Mutating a minibinder against a bacterial ribbon-helix-helix domain-containing protein

Target sequence: MARNARISHGKSNESSKHGGDPRRSRTVRFSDSEWRLVEDAALRQGIPASQFVRAATLAAAEERLDRPAETVVPPGYLALIEDIYRGVYLLTTLRGQELLRAERKDELDDILDDGHKAMAEALGEKPA

Starting binder: MKKFFKNPKRYKELVKKLVGAKTPGEQYKLMKKELRKVRTIRKLIELVFIFQEAHIKFLEKQNQ

Modelled complex:
């Protein structure tokens, strides 16, 4: 059942790291050359190698969580997308042939450009 | 800032492969094989751009 896992940190300012979230050891393997690269980078920043690894890894994770394009697509969704794309392909073929035969390629190109812009905006690649 | 899906060599090779299909049915089957390899939304978006370019170029060739 739900436990009252309320941490006593309600009195701290909320900008600090939560004391009720203990750090646990995790194991990651590096070759000697990989670890030397890490040590050199950490030294340049003036921090211990372990601190460098933790900070860099958390920053990378936070960046990925702010970028929905890195989300894994569940396999069931891929099957659905394939079925939808079959219809898209058919309609694109029929309409594209109509426009090309009528020498209206510029309208076809505009539709494609609009679609690319809308897709990029939906994924947050352009703020404005 | 830099987008890793900007591999112009892979992009051009896949567009060329898809445009080289002989029929729409063959092109779609190739596209379906690529869709089945997708694991992330980034890859899916990259494929949509590739597919749209290749699809229209294929239709232009058929209309000539």
């Amino acid at each position: 059942m739900a436990r009252n896992a309320r941490i006593s940190h309600g009195k701290s300012n909320e900008s600090s790291k939560h004391g009720g979230d203990p750090r646990r050891s995790r194991t990651v393997r590096f070759s000697d050359s990989e670890w030397r690269l890490v040590e050199d980078a950490a030294l340049r920043q003036g921090i211990p190698a372990s601190q460098f690894v933790r900070a860099a890894t958390l920053a990378a994770a936070e960046e990925r969580l702010d970028r929905p394009a890195e989300t894994v697509v569940p396999p069931g969704y891929l099957a659905l997308i394939e079925d939808i794309y079959r219809g898209v392909y058919l309609l694109t073929t029929l309409r594209g042939q109509e426009l090309l035969r009528a020498e209206r390629k510029d309208e076809l190109d505009d539709i494609l450009d609009d679609g690319h812009k809308a897709m990029a905006e939906a994924l947050g690649e352009k703020p404005a | 800032m830099k987008k890793f899906f900007k591999n112009p060599k892979r992009y051009k090779e896949l567009v060329k492969k898809l445009v080289g299909a002989k029929t729409p049915g063959e092109q779609y089957k190739l596209m379906k094989k690529e869709l089945r390899k997708v694991r992330t939304i980034r890859k899916l978006i990259e494929l949509v751009f590739i597919f749209q370019e290749a699809h229209i170029k294929f239709l232009e060739k058929q209309n000539q």

The site on this ribbon-helix-helix domain-containing protein lay in its mostly helical C-terminal half. The 64-residue binder set its second helix against target E82, Y85, R86 and Y89, made backbone hydrogen bonds to target A69, T71 and V73, and ran its third helix past target T93, L100, L112 and M119. Below, residues numbered up to 64 are the binder's, and higher numbers are the target's. All structures and effects on binding were computed predictions, and none was measured at the bench.

The first design changed R to Y at position 39, a loop residue whose backbone hydrogen-bonded to that of V73. The mutation was predicted to be neutral and was not kept. Y39 made the same bond, as might be expected of a contact that needs no side chain.

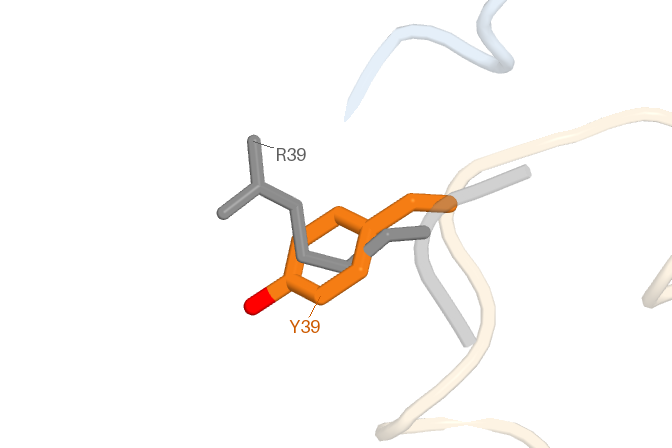
R to Y at position 39, old side chain gray and new orange, with no target residue (blue in other close-ups) near enough to draw. Dashes in these pictures mark polar contacts in a single prediction; the text goes by what most predictions agree on, which may be fewer bonds.

Next came Q to R at position 27, in helix 2, where the glutamine lay against Y89 and hydrogen-bonded to it. This was a poorer predicted binder than the start. It could not be placed reliably on the target, so a mismatch between Y89 and the longer, charged arginine is only an inference.

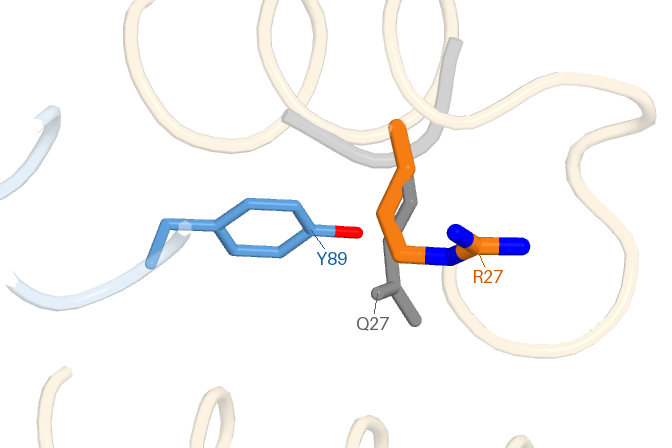
Q to R at position 27 beside target Y89, with the variant laid onto the earlier pose.

One design combined Y to F at position 28, T to S at position 40, Q to A at position 52 and H to N at position 55. Y28 had touched Y85, R86 and Y89 and hydrogen-bonded to the E82 backbone, while H55 touched Y89, T92 and T93 and hydrogen-bonded to T93. T40 and Q52 only grazed the target. The design scored below the start, with no dependable binding geometry. Removing the tyrosine hydroxyl or the histidine ring may have mattered, but neither was tested alone.

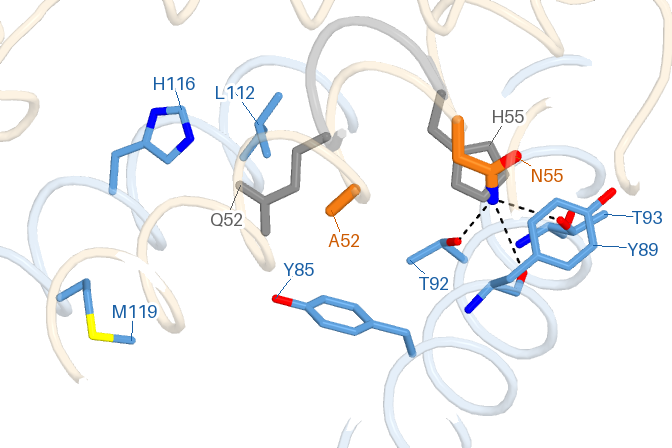
H to N at position 55 and Q to A at position 52, with target Y89, T93, L112 and H116.

Near the end of helix 3, F to V at position 58 was paired with N to W at position 63. F58 had brushed Y89, and N63 had rested on L100. The pair was predicted to be deleterious. The modelled complex was too uncertain to say whether the smaller valine or the bulky tryptophan was responsible.

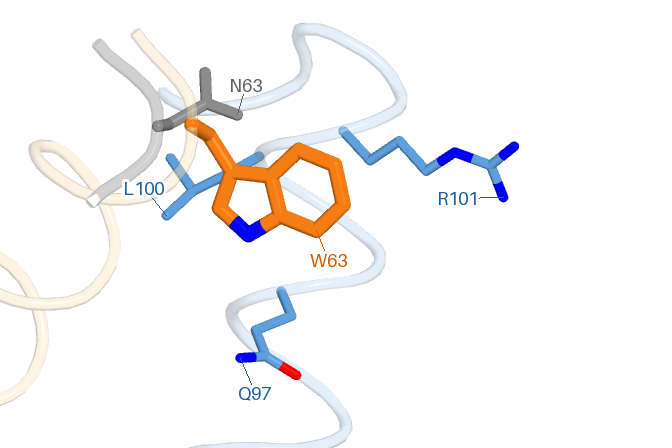
N to W at position 63, with target Q97, L100 and R101.

E to G at position 60 removed a helix 3 side chain that touched L100 and formed a salt bridge with K105. The design scored level with the start, which stayed in place. Glycine hardly reached L100, suggesting that the glutamate and its salt bridge had contributed little overall.

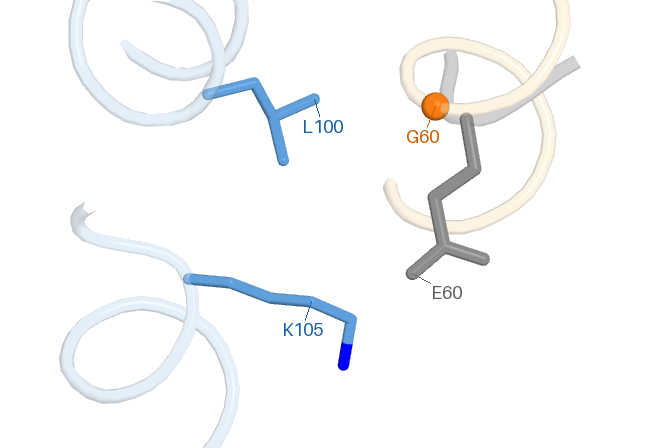
E to G at position 60, with target L100 and K105.

Another design made R to K at position 39, F to L at position 49, Q to L at position 52 and H to M at position 55. R39 had bonded to V73 through its backbone, F49 lay on H116 and M119, Q52 skimmed that same patch, and H55 hydrogen-bonded to T93. The result was a poorer predicted binder with no trustworthy placement. Losing two interface rings is a plausible cause, though the mutations could not be separated.

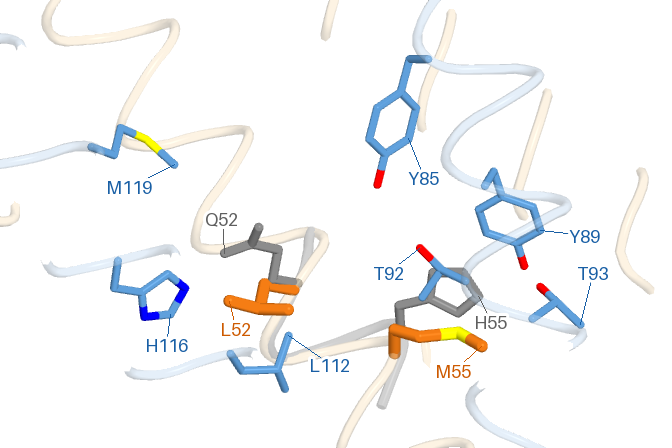
H to M at position 55 and Q to L at position 52, laid onto the earlier pose near target Y89, T93 and H116.

Q to Y at position 27 and H to L at position 55 replaced the side chains that hydrogen-bonded to Y89 and T93, respectively. Together they scored below the start. The new contacts could not be established, but this part of the target may prefer well-placed polar partners to added hydrophobic surface.

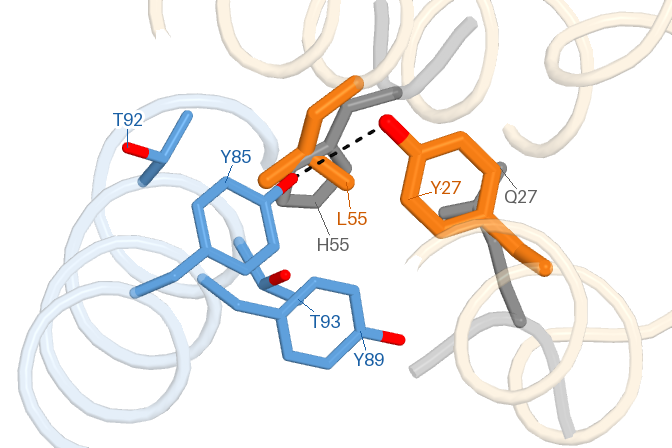
H to L at position 55 and Q to Y at position 27, with target Y85, Y89, T92 and T93.

N to H at position 63 altered the residue resting on L100. It was predicted to be beneficial, and this became the best design so far. H63 still touched L100 and added a hydrogen bond to its backbone, probably because the imidazole could reach where the shorter amide could not. Elsewhere, L35 shifted from Y85 to I81 and E82.

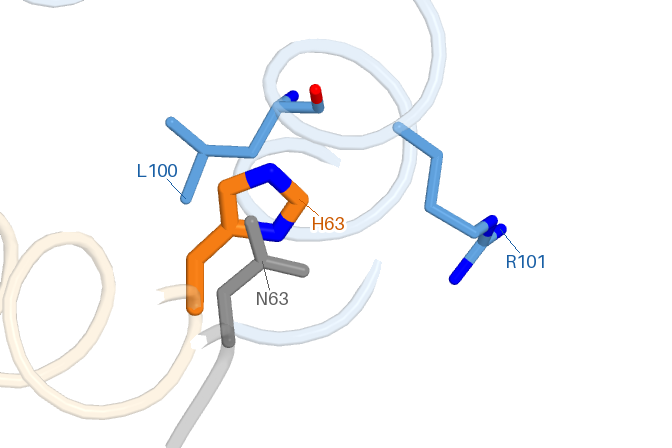
N to H at position 63, with target L100 and R101.

With H63 carried forward, the next mutations were K to L at position 2, F to Y at position 4, F to K at position 49 and L to A at position 59. K2 had no consistent contact, F4 touched M119, A120 and L123, F49 covered G115, H116 and M119, and L59 met T93. This was a far poorer predicted binder, and its placement was unreliable. A charged lysine on the largely nonpolar patch under F49 is the natural suspect, although it was never isolated.

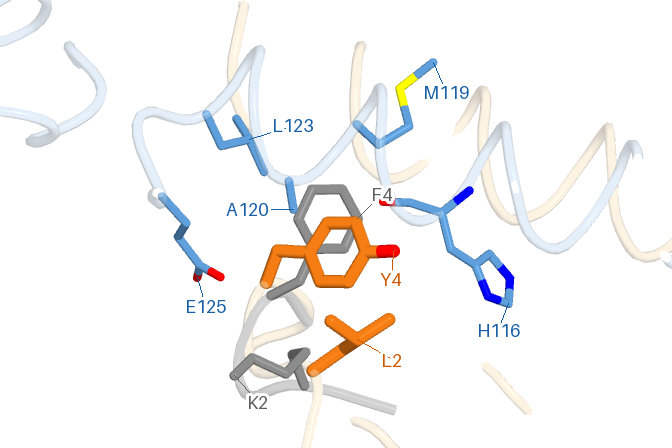
F to Y at position 4 and K to L at position 2, laid onto the earlier pose near target M119, A120 and L123.

Then came V to L at position 15, M to H at position 31, F to M at position 51 and Q to L at position 62. M31 had lain against Y85 and Y89, and F51 against Y85, while the other two had no regular target partner. The design scored above the best so far, and all four mutations were kept. H31 and M51 both touched Y85, H31 now hydrogen-bonded to it, and L15 and L62 stayed off the interface. The new bond may explain the gain, but the credit belongs to the group.

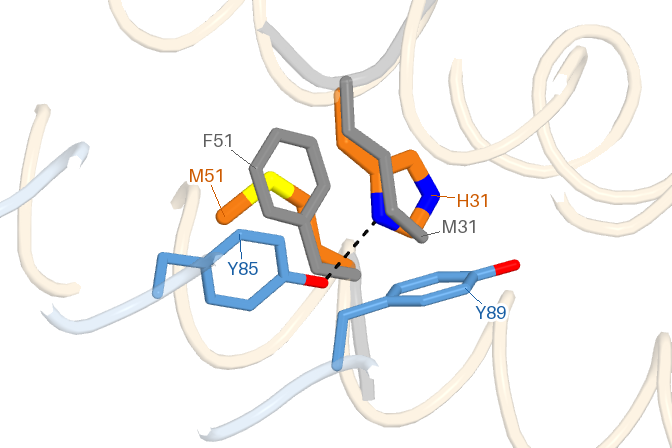
M to H at position 31 and F to M at position 51, with target Y85 and Y89.

On that background, V to L at position 48 was combined with E to I at position 60. V48 had made no lasting contact, and E60 paired with K105 but also sat near the negatively charged D109. This was a better predicted binder and became the best design so far. I60 lay against L100 and K105, L48 just reached Y85, and I56 picked up I111. Since glycine at 60 had been neutral, isoleucine may have helped by removing the repulsion while still providing packing, though L48 could also have contributed.

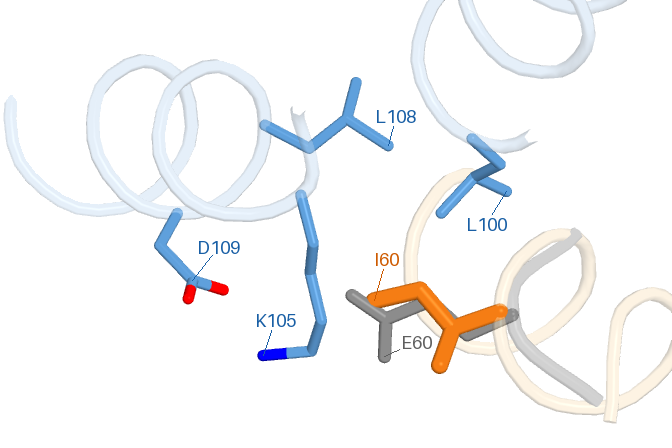
E to I at position 60, with target L100, K105, L108 and D109.

F to Y at position 4 came with K to M at position 17. F4, in the N-terminal loop, had touched M119 and used its backbone to hydrogen-bond to E125, while K17 in helix 1 had no stable contact. The pair was predicted to be neutral and was dropped. Y4 touched more of the target and hydrogen-bonded to H116, but E53 lost its own bond to H116, so the changes may have cancelled.

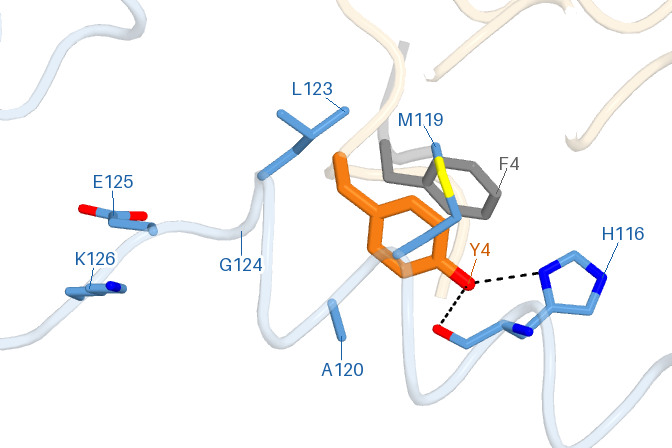
F to Y at position 4, with target H116, M119, A120, L123 and E125.

K to I at position 32 changed a helix 2 residue that leaned on E82. It scored about the same as the best design so far and was not adopted. I32 leaned on E82 too, which suggests that the lysine's charge was not essential there.

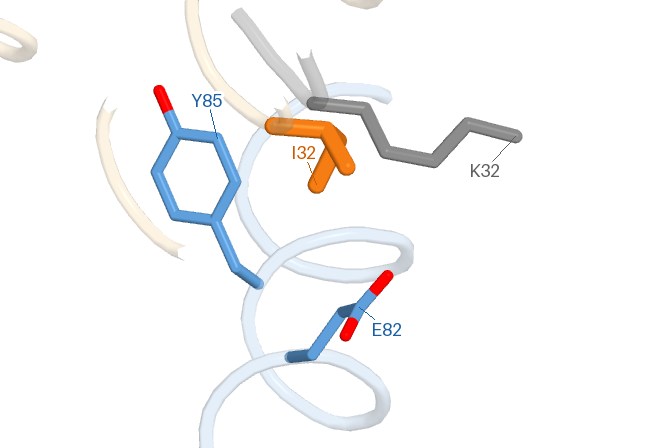
K to I at position 32, with target E82 and Y85.

H to I at position 31 replaced the histidine that touched and hydrogen-bonded to Y85. The mutation was predicted to be strongly deleterious. I31 contacted Y85 and Y89, much as the original methionine had, but could make no side-chain hydrogen bond. This single change supports the idea that the polar contact with Y85 was worth more than extra nonpolar contact.

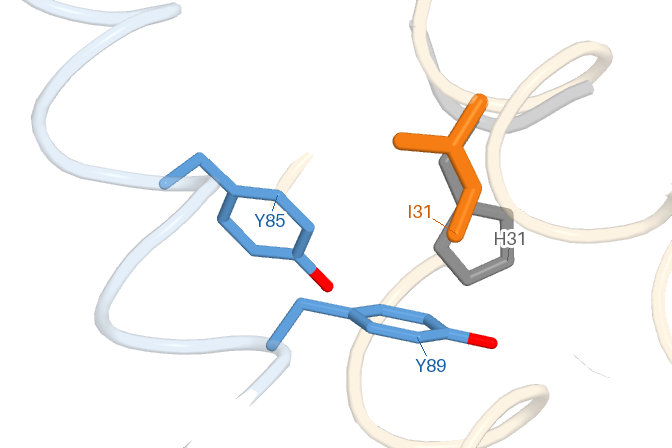
H to I at position 31, with target Y85 and Y89.

A further design made Y to F at position 28, H to Y at position 31, R to K at position 42 and M to I at position 51. Y28 had touched Y85, R86 and Y89, H31 and M51 met Y85, and R42 bonded to the A69 backbone. It scored far below the best design so far. F28, K42 and I51 preserved their predecessors' contacts, whereas Y31 left Y85 for Y89 and Q27 no longer lay against Y89. Losing the hydrogen bond to Y85 was again a likely contributor.

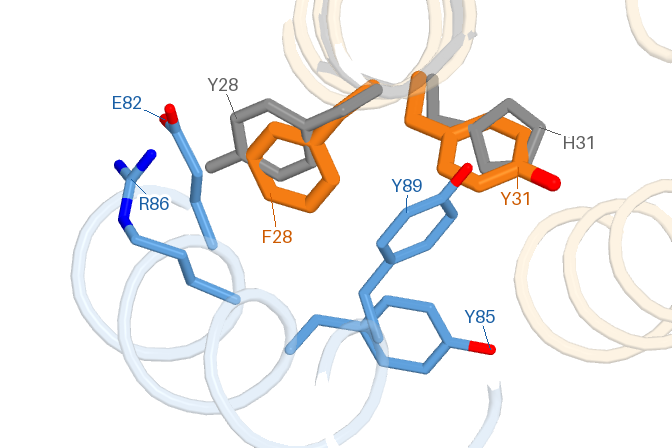
Y to F at position 28 and H to Y at position 31 near target E82, Y85, R86 and Y89, with the old binder laid onto the new pose.

R to E at position 42 reversed a charge near the start of helix 3, where the arginine touched A69 and shared a backbone hydrogen bond with it. The change was predicted to be neutral and was left out. E42 only skimmed A69, E70 and T71, and I45 lost contact with L123, so this edge of the interface appeared tolerant.

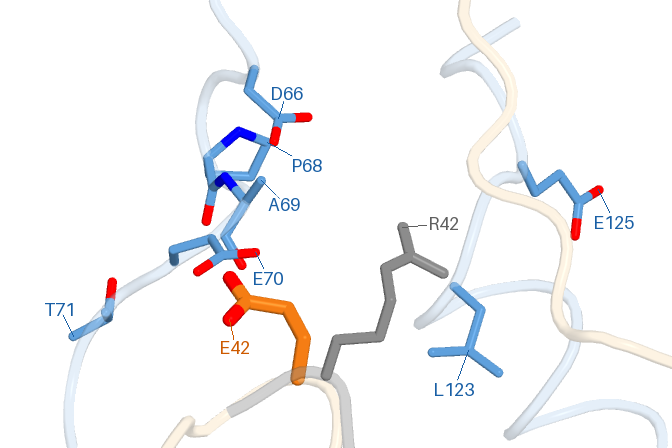
R to E at position 42, with target A69, E70, T71, L123 and E125.

F to Y at position 4 and K to I at position 32 were also tried together, replacing residues that contacted M119 and E125 in the first case and E82 in the second. The design scored level with the best so far and did not replace it. Y4 touched M119, A120 and E125, and I32 stayed on E82. K6 gained a salt bridge to E70 while E53 lost its bond to H116, perhaps another even trade.

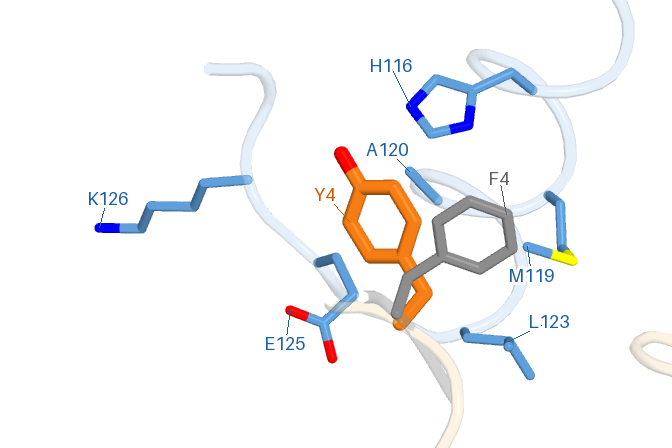
F to Y at position 4, with target H116, M119, A120 and E125.

Q to K at position 27 replaced the glutamine that lay on Y89 and hydrogen-bonded to it. This was a far poorer predicted binder. K27 scarcely reached Y89, and the contacts of L35 with Y85 and I56 with I111 also went, although R42 gained a salt bridge to E125. Taken with the arginine result, this suggests that a neutral amide suited Y89 better than a long, positive side chain.

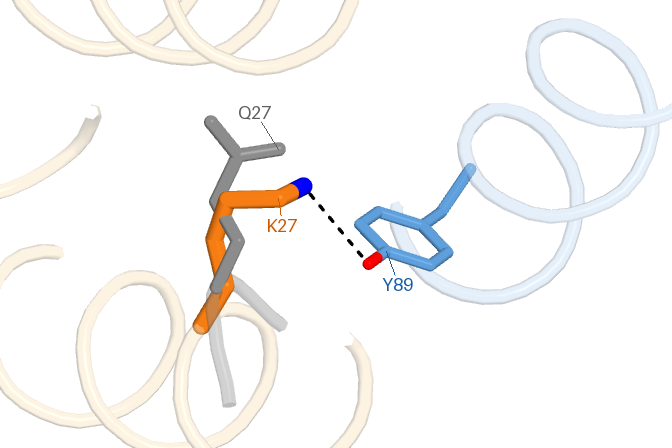
Q to K at position 27, beside target Y89.

The best design overall was the one that introduced L48 and I60, on top of L15, H31, M51, L62 and H63. It was a far better predicted binder than the start, and its interface was modelled with confidence.

Final binder: MKKFFKNPKRYKELLKKLVGAKTPGEQYKLHKKELRKVRTIRKLIELLFIMQEAHIKFLIKLHQ

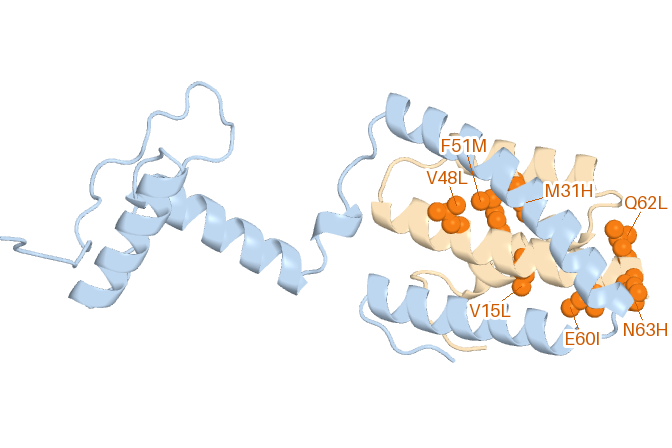
The whole final complex, target pale blue and binder pale orange, with side chains that differ from the start as orange spheres.

For this target, the predictions favored specific polar partners for its two interface tyrosines: glutamine at binder position 27 for Y89 and histidine at 31 for Y85. They also favored histidine at 63, which reached the L100 backbone. Single mutations supported all three. H55 against T93, Y28 against Y85, R86 and Y89, and F49 against H116 and M119 looked worth keeping too, although they were only changed in groups. Along helix 3, the favored design placed nonpolar side chains on the target's nonpolar surface, with I45 on M119 and L123, I56 on L108, I111 and L112, and I60 on L100.

Positions 4, 32, 39 and 42 each accepted a substitution with no predicted gain. The predictions argued against a positive charge at 27 and against giving up the hydrogen bond at 31 for hydrophobic contact. Less certainly, they also disfavored replacing H55 or putting a charge at 49.